The target is a Knr4/Smi1-like domain-containing protein from Bacillaceae.

Target sequence: MENIIFNMAKSFIERAEILSKATLGRTATDEEIKLLKQKFDSKLPDWYYFLISELPLIHMEIGWQDEDKEVQYIEILTPKDMIDESYNAYPGIPILNKGYICIGIDPSGSGDPYFINFNNPEYPVFQIYHDSGDQPEEILSRGREKVTDSLRELFENGIILE

Starting minibinder sequence: MSELEEDLYELRYQLLRAEGHIAKGFKQNARYHLNKAAEALGDIDPEESEIFLRLLKEGAGNEEVYKELKKVYEELVEEAERNQ

A model of the two together, with the target as the first chain:
Amino acid sequence: MENIIFNMAKSFIERAEILSKATLGRTATDEEIKLLKQKFDSKLPDWYYFLISELPLIHMEIGWQDEDKEVQYIEILTPKDMIDESYNAYPGIPILNKGYICIGIDPSGSGDPYFINFNNPEYPVFQIYHDSGDQPEEILSRGREKVTDSLRELFENGIILE
Amino acid sequence: MSELEEDLYELRYQLLRAEGHIAKGFKQNARYHLNKAAEALGDIDPEESEIFLRLLKEGAGNEEVYKELKKVYEELVEEAERNQ
Repeated sequence: MENIIFNMAKSFIERAEILSKATLGRTATDEEIKLLKQKFDSKLPDWYYFLISELPLIHMEIGWQDEDKEVQYIEILTPKDMIDESYNAYPGIPILNKGYICIGIDPSGSGDPYFINFNNPEYPVFQIYHDSGDQPEEILSRGREKVTDSLRELFENGIILE
Repeated sequence: MSELEEDLYELRYQLLRAEGHIAKGFKQNARYHLNKAAEALGDIDPEESEIFLRLLKEGAGNEEVYKELKKVYEELVEEAERNQ
């Protein structure tokens, strides 16, 4: 599973490198990884730390196609901002104990954040709206939109911002 | 990526989050992100940061503070681009 996710993310980066106008992100620093491990501990799997330490995904924008065939973008968060969204901001706080961790935001919109459910072995990706209240049941039943069934799919089908 | 570029990204990020909450009428959440934006400005311009943090503490309105912080952000971006 994790090798497939890494390979699809690497393939996405390689496709972006071929398109000379594409803007790549950066890798996480050792200090950032240490901070992230300190805060999330076992809530994040080891393959996620490896992913952002090896591939320049931080700040990178990953396009996805919504139900209306419009391309939306996910900008990948720094470790500092991942922590902030899970521990200090809404809607991350009420859903952290359900396995949802913020990994990105909409860089051009109202800033509605993107989450992965790390308790689901497929690692599905959702956009979760901050106007869904503060109760996890309401947020997760009415306040989310599925982006992809898996993180693997997000990278596999990822659209590059030119 | 330079330290300044990262600081500007953080400022922009917090302003985006604040804007989203302002648009939806979530005053407390917007206030949180405006405070975080003002703190992020402190890594670039500590004196200006203190002005915004004080305004927020004294109860200045979210939309007013957002507009002034956004203006400062835009000026910083222009200055950074000129120095390239």

All structures and binding changes described here were predicted by computation, and none was checked by measurement.

Trial 1 flagged G20Y for a large predicted affinity loss. The binder's Gly20, in helix 1, had only grazed the target's Ser110 and His130. With tyrosine there, no reliable bound arrangement emerged, perhaps because the ring needed more room than the site offered. The starting design remained the reference, the best design so far.

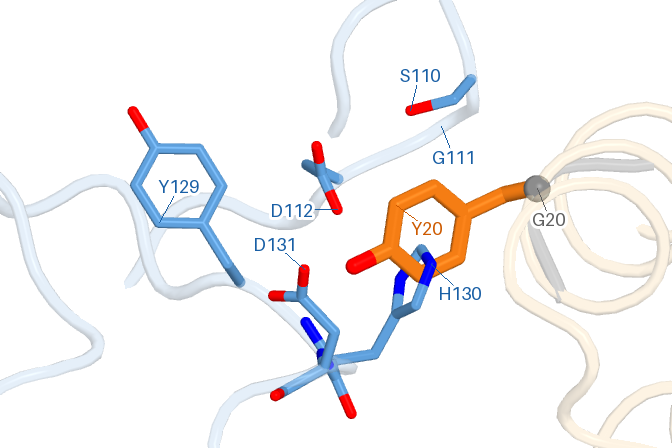
G20Y is overlaid on the earlier pose near target Ser110, His130 and Asp131, with the old residue gray, the new one orange and the target blue. Each close-up shows one of several predicted models, with close polar atoms joined by dashes; the text counts only contacts that most of the models share.

Owing to Y9H and K24H in trial 2, the modelled complex was about as strong as before. In binder helix 1, His9 kept the tyrosine's packing against target His59 and added a hydrogen bond to Glu75. Binder Lys24 had packed and formed a salt bridge with target Asp131, whereas His24 only packed, against Asp131 and His130. Gains and losses may have cancelled, and neither change was kept.

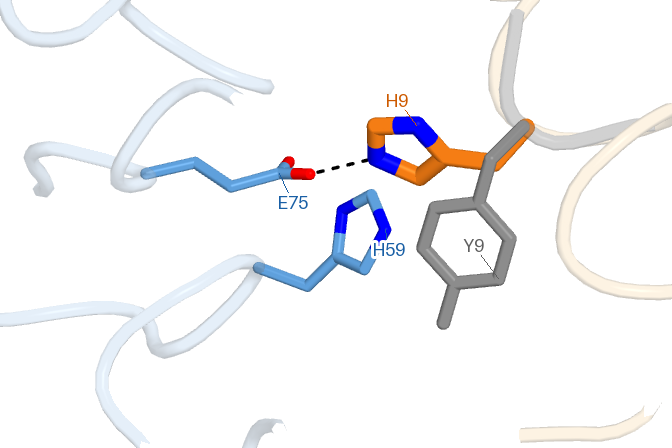
Y9H is shown with target His59 and Glu75.

Within the binder, the R12Q and K36F changes of trial 3 sharply decreased predicted affinity. Arg12 in helix 1 had formed a salt bridge with target Glu75, while Lys36 in helix 2 had just brushed target Asp84. The variant could not be placed confidently. Losing positive charge beside acidic residues was a plausible cause, though neither change could be blamed individually.

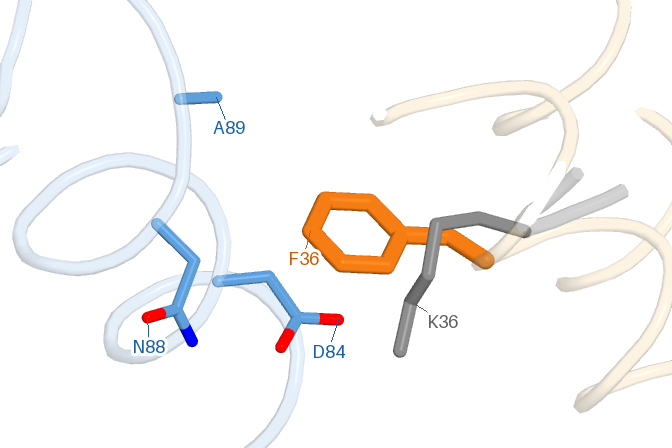
K36F is shown with target Asp84, Asn88 and Ala89.

In trial 4, variant M1N/R17S was annotated as strongly affinity-lowering in the prediction, and its binding position was uncertain. The binder's N-terminal Met1 had rested on target His59. Its Arg17, in helix 1, had formed a salt bridge with target Glu85, hydrogen-bonded to the Tyr90 backbone and packed against Pro113. Serine lacks the reach and charge for that role, although M1N may also have contributed.

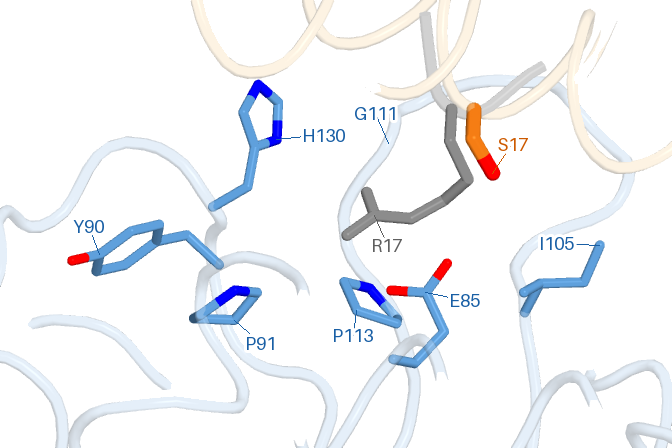
R17S is shown with target residues including Glu85, Tyr90 and Pro113.

E10K and Y32R, in trial 5, were predicted to be highly detrimental to binding relative to the reference. Binder Glu10 in helix 1 had sat near the like-charged target Asp81, so lysine might have seemed a natural fit. However, binder Tyr32 in helix 2 had hydrogen-bonded to target Asp84 and packed against it and Asn88. No dependable pose remained, and any benefit of the charge reversal may have been masked by losing the tyrosine.

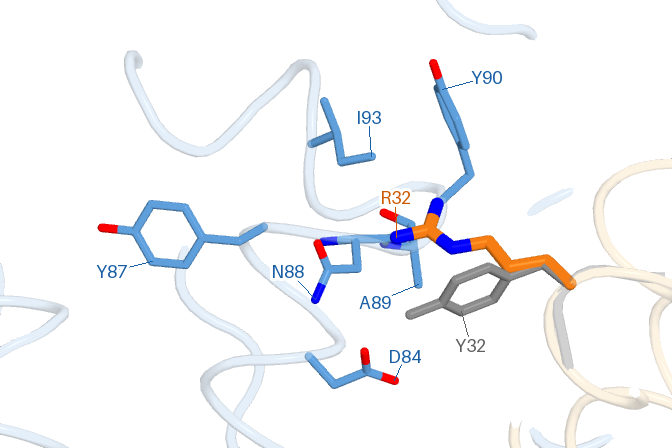
Y32R is overlaid on the earlier pose near target Asp84, Asn88 and Ala89.

Trial 6 modified the binder through E6I and K36A, and its computed affinity fell steeply. Glu6 in helix 1 had packed against target Arg26 and His59, with a salt bridge to the former and a hydrogen bond to the latter. Isoleucine can make neither polar interaction, and alanine removed the binder's charge near target Asp84. Either change could have contributed to the lack of a trustworthy pose.

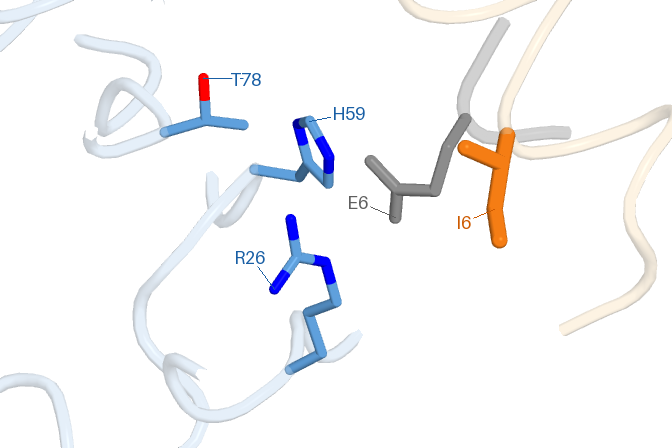
E6I is shown with target Arg26, His59 and Thr78.

Trial 7 flagged E6R for a large predicted affinity loss, with no well-defined binding mode. This lone change replaced the acidic partner of target Arg26 with another positive charge, probably turning attraction into repulsion.

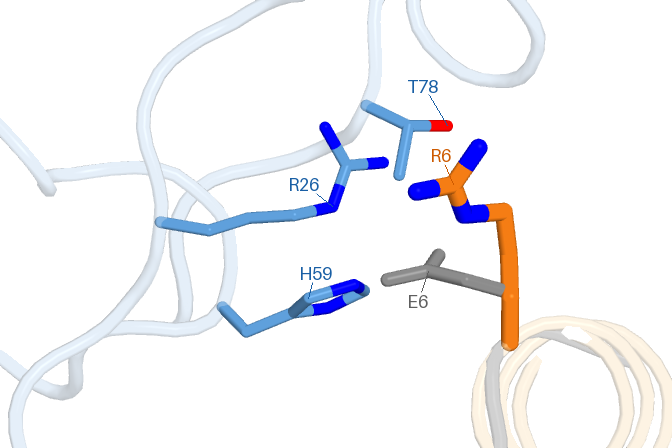
E6R is overlaid on the earlier pose near target Arg26, His59 and Thr78.

Owing to E6T and R17G in trial 8, the modelled complex weakened greatly and could not be assembled with confidence. The changes removed the binder's charged partners for target Arg26 and Glu85, and glycine may also have destabilized helix 1. Their effects could not be separated.

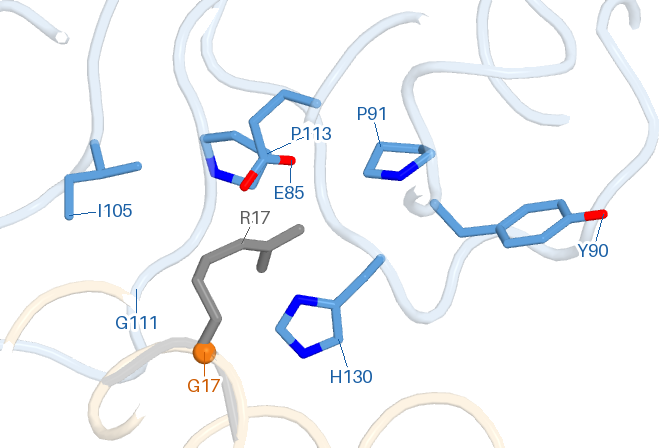
R17G is overlaid on the earlier pose near target Glu85, Tyr90 and Pro113.

Within the binder, the E6S change of trial 9 decreased predicted affinity, though less severely than E6R. The pose was again unreliable. Serine can hydrogen-bond but is short and neutral, which suggested that target Arg26 and His59 called for glutamate's reach and charge, not merely a polar group.

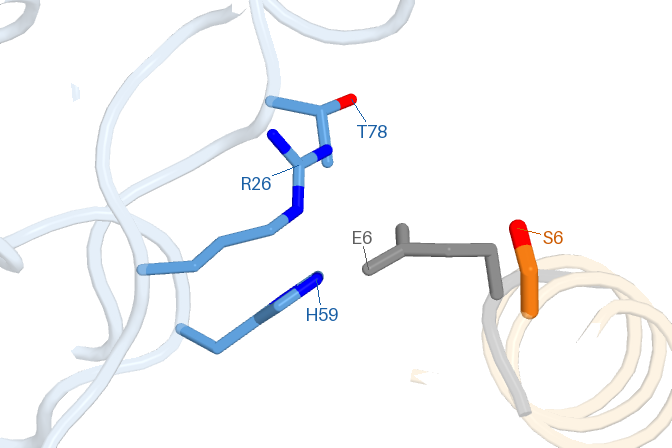
E6S is shown with target Arg26, His59 and Thr78.

In trial 10, variant H21F was annotated as strongly affinity-enhancing in the prediction. His21 in binder helix 1 had packed against target His130, and Phe21 lay against both His130 and Tyr90. The larger, nonpolar ring probably suited these aromatic neighbours better. Elsewhere, the packing of binder Arg17 shifted from target Pro113 to Glu85, and binder Phe26 lost touch with target His130. This variant became the reference.

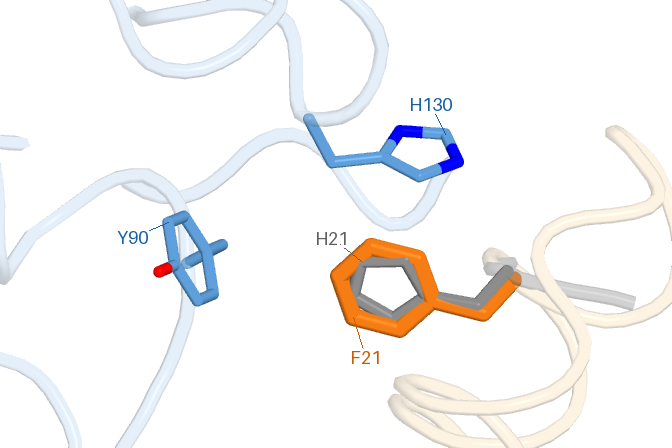
H21F is shown with target Tyr90 and His130.

H33R, in trial 11, was expected to be very detrimental to binding relative to the new reference. His33 in binder helix 2 had only skimmed target Glu85 and Ala89, whereas Arg33 formed salt bridges with Asp84 and Glu85. Binder Phe26 also regained target His130. However, binder Phe21 lost its packing on target Tyr90, and binder Tyr32 lost its packing on Asp84 and Asn88. The new salt bridges apparently cost more in fit than they returned, and the change was dropped.

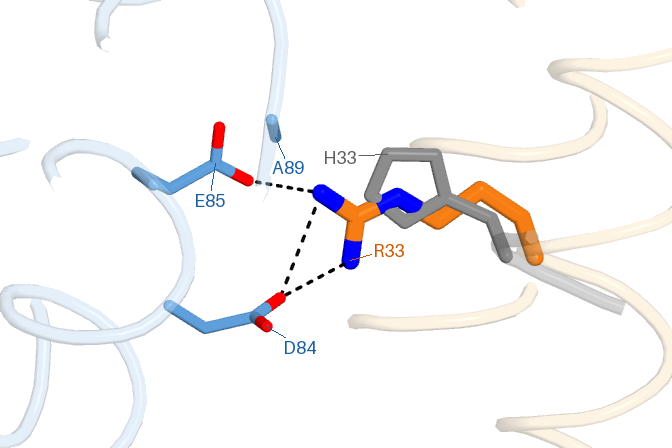
H33R is shown with target Asp84, Glu85 and Ala89.

Trial 12 modified the binder through Y32F, and its predicted affinity fell sharply. Phe32 still lay against target Asn88 but lost both the hydrogen bond and the packing with Asp84, which now had binder Glu10's like charge nearby. Since only a hydroxyl had been removed, that group appeared important for holding helix 2 against the target. Tyr32 was retained.

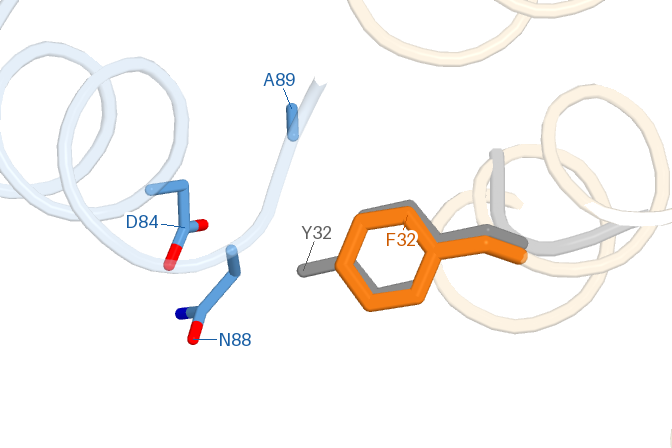
Y32F is shown with target Asp84, Asn88 and Ala89.

Trial 13 flagged Y9F and K24V for a large predicted affinity gain. In the current reference, binder Tyr9 had packed against target His59 and Glu75 and hydrogen-bonded to Glu75; Phe9 kept only the His59 contact. Binder Val24 packed against target His130 and Asp131, as Lys24 had, but without the salt bridge to Asp131. Binder Glu6 also came near the like-charged target Glu32. These contacts did not explain the gain, though nonpolar side chains may have been easier to bury. Neither change could be credited alone, and both entered the reference.

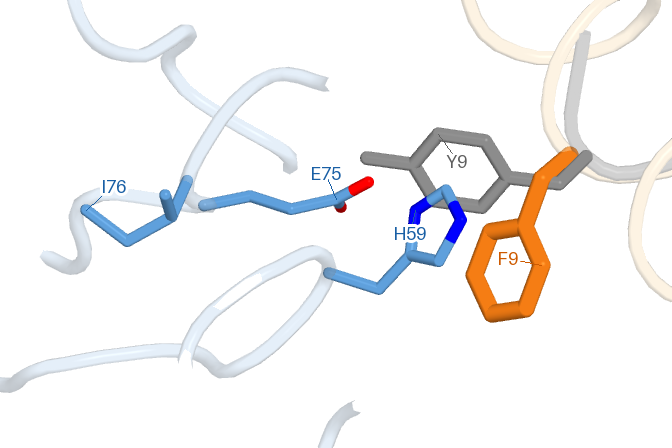
Y9F is shown with target His59, Glu75 and Ile76.

Owing to L53K in trial 14, the modelled complex changed little in strength. Position 53, in binder helix 3, made no lasting target contact as either leucine or lysine, which probably explained the indifference. Binder Glu6 no longer sat near target Glu32, but the change was not carried forward.

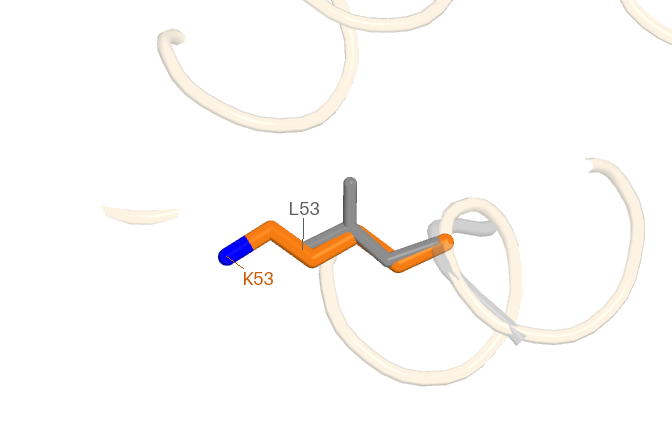
L53K is shown with no target residue close enough to draw.

Within the binder, the Y13H change of trial 15 increased predicted affinity. In helix 1, His13 kept the tyrosine's hydrogen bond to target Glu85 and its packing against Asp81, Glu85 and Ile105, giving up only Leu77. Binder Arg17 regained target Pro113, while binder Glu6 packed against target Arg26 and no longer sat near Glu32. The smaller ring may have let the helix settle more closely, and this variant became the reference.

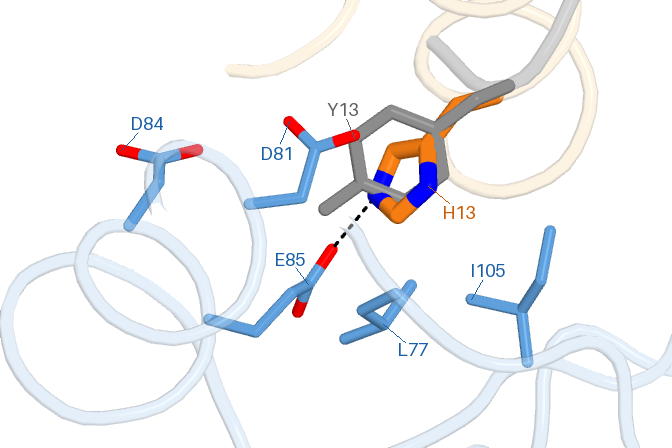
Y13H is shown with target Leu77, Asp81, Asp84, Glu85 and Ile105.

The best design overall carried Y9F, Y13H, H21F and K24V. It had a confidently modelled interface and was predicted to bind far better than the start.

Final sequence: MSELEEDLFELRHQLLRAEGFIAVGFKQNARYHLNKAAEALGDIDPEESEIFLRLLKEGAGNEEVYKELKKVYEELVEEAERNQ

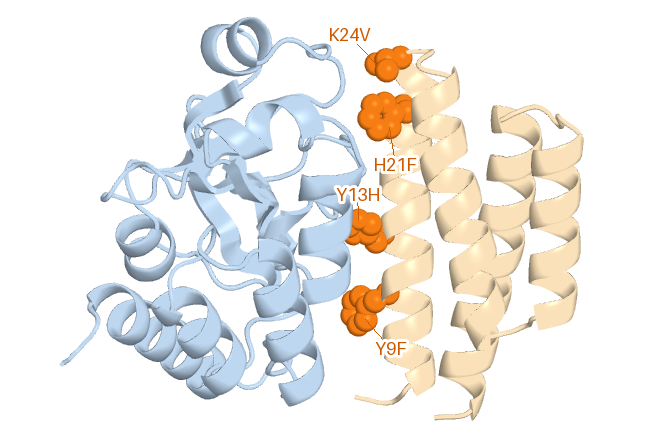
The final complex is shown with the target pale blue, the binder pale orange and the changed side chains as orange spheres.

Against this target, the predictions favored a binder whose polar anchors stayed intact: Glu6 for target Arg26 and His59, and Tyr32, with its hydroxyl, for Asp84. Binder Arg12, Arg17 and Lys36, which in the final model formed salt bridges with target Glu75, Glu85 and Asp84 respectively, also seemed worth keeping, although they were only changed in pairs with other positions.

Along binder helix 1, the predictions preferred phenylalanine at 21 against target Tyr90 and His130, and a compact hydrogen-bonding histidine at 13 beside Glu85. As a pair, nonpolar Phe9 against target His59 and Val24 against His130 and Asp131 were also favored. The predictions argued against bulk at binder Gly20, whose backbone hydrogen-bonded to target His130 in the final model, against short or positive residues at position 6, and against adding salt bridges, as Arg33 did, at the expense of existing aromatic packing.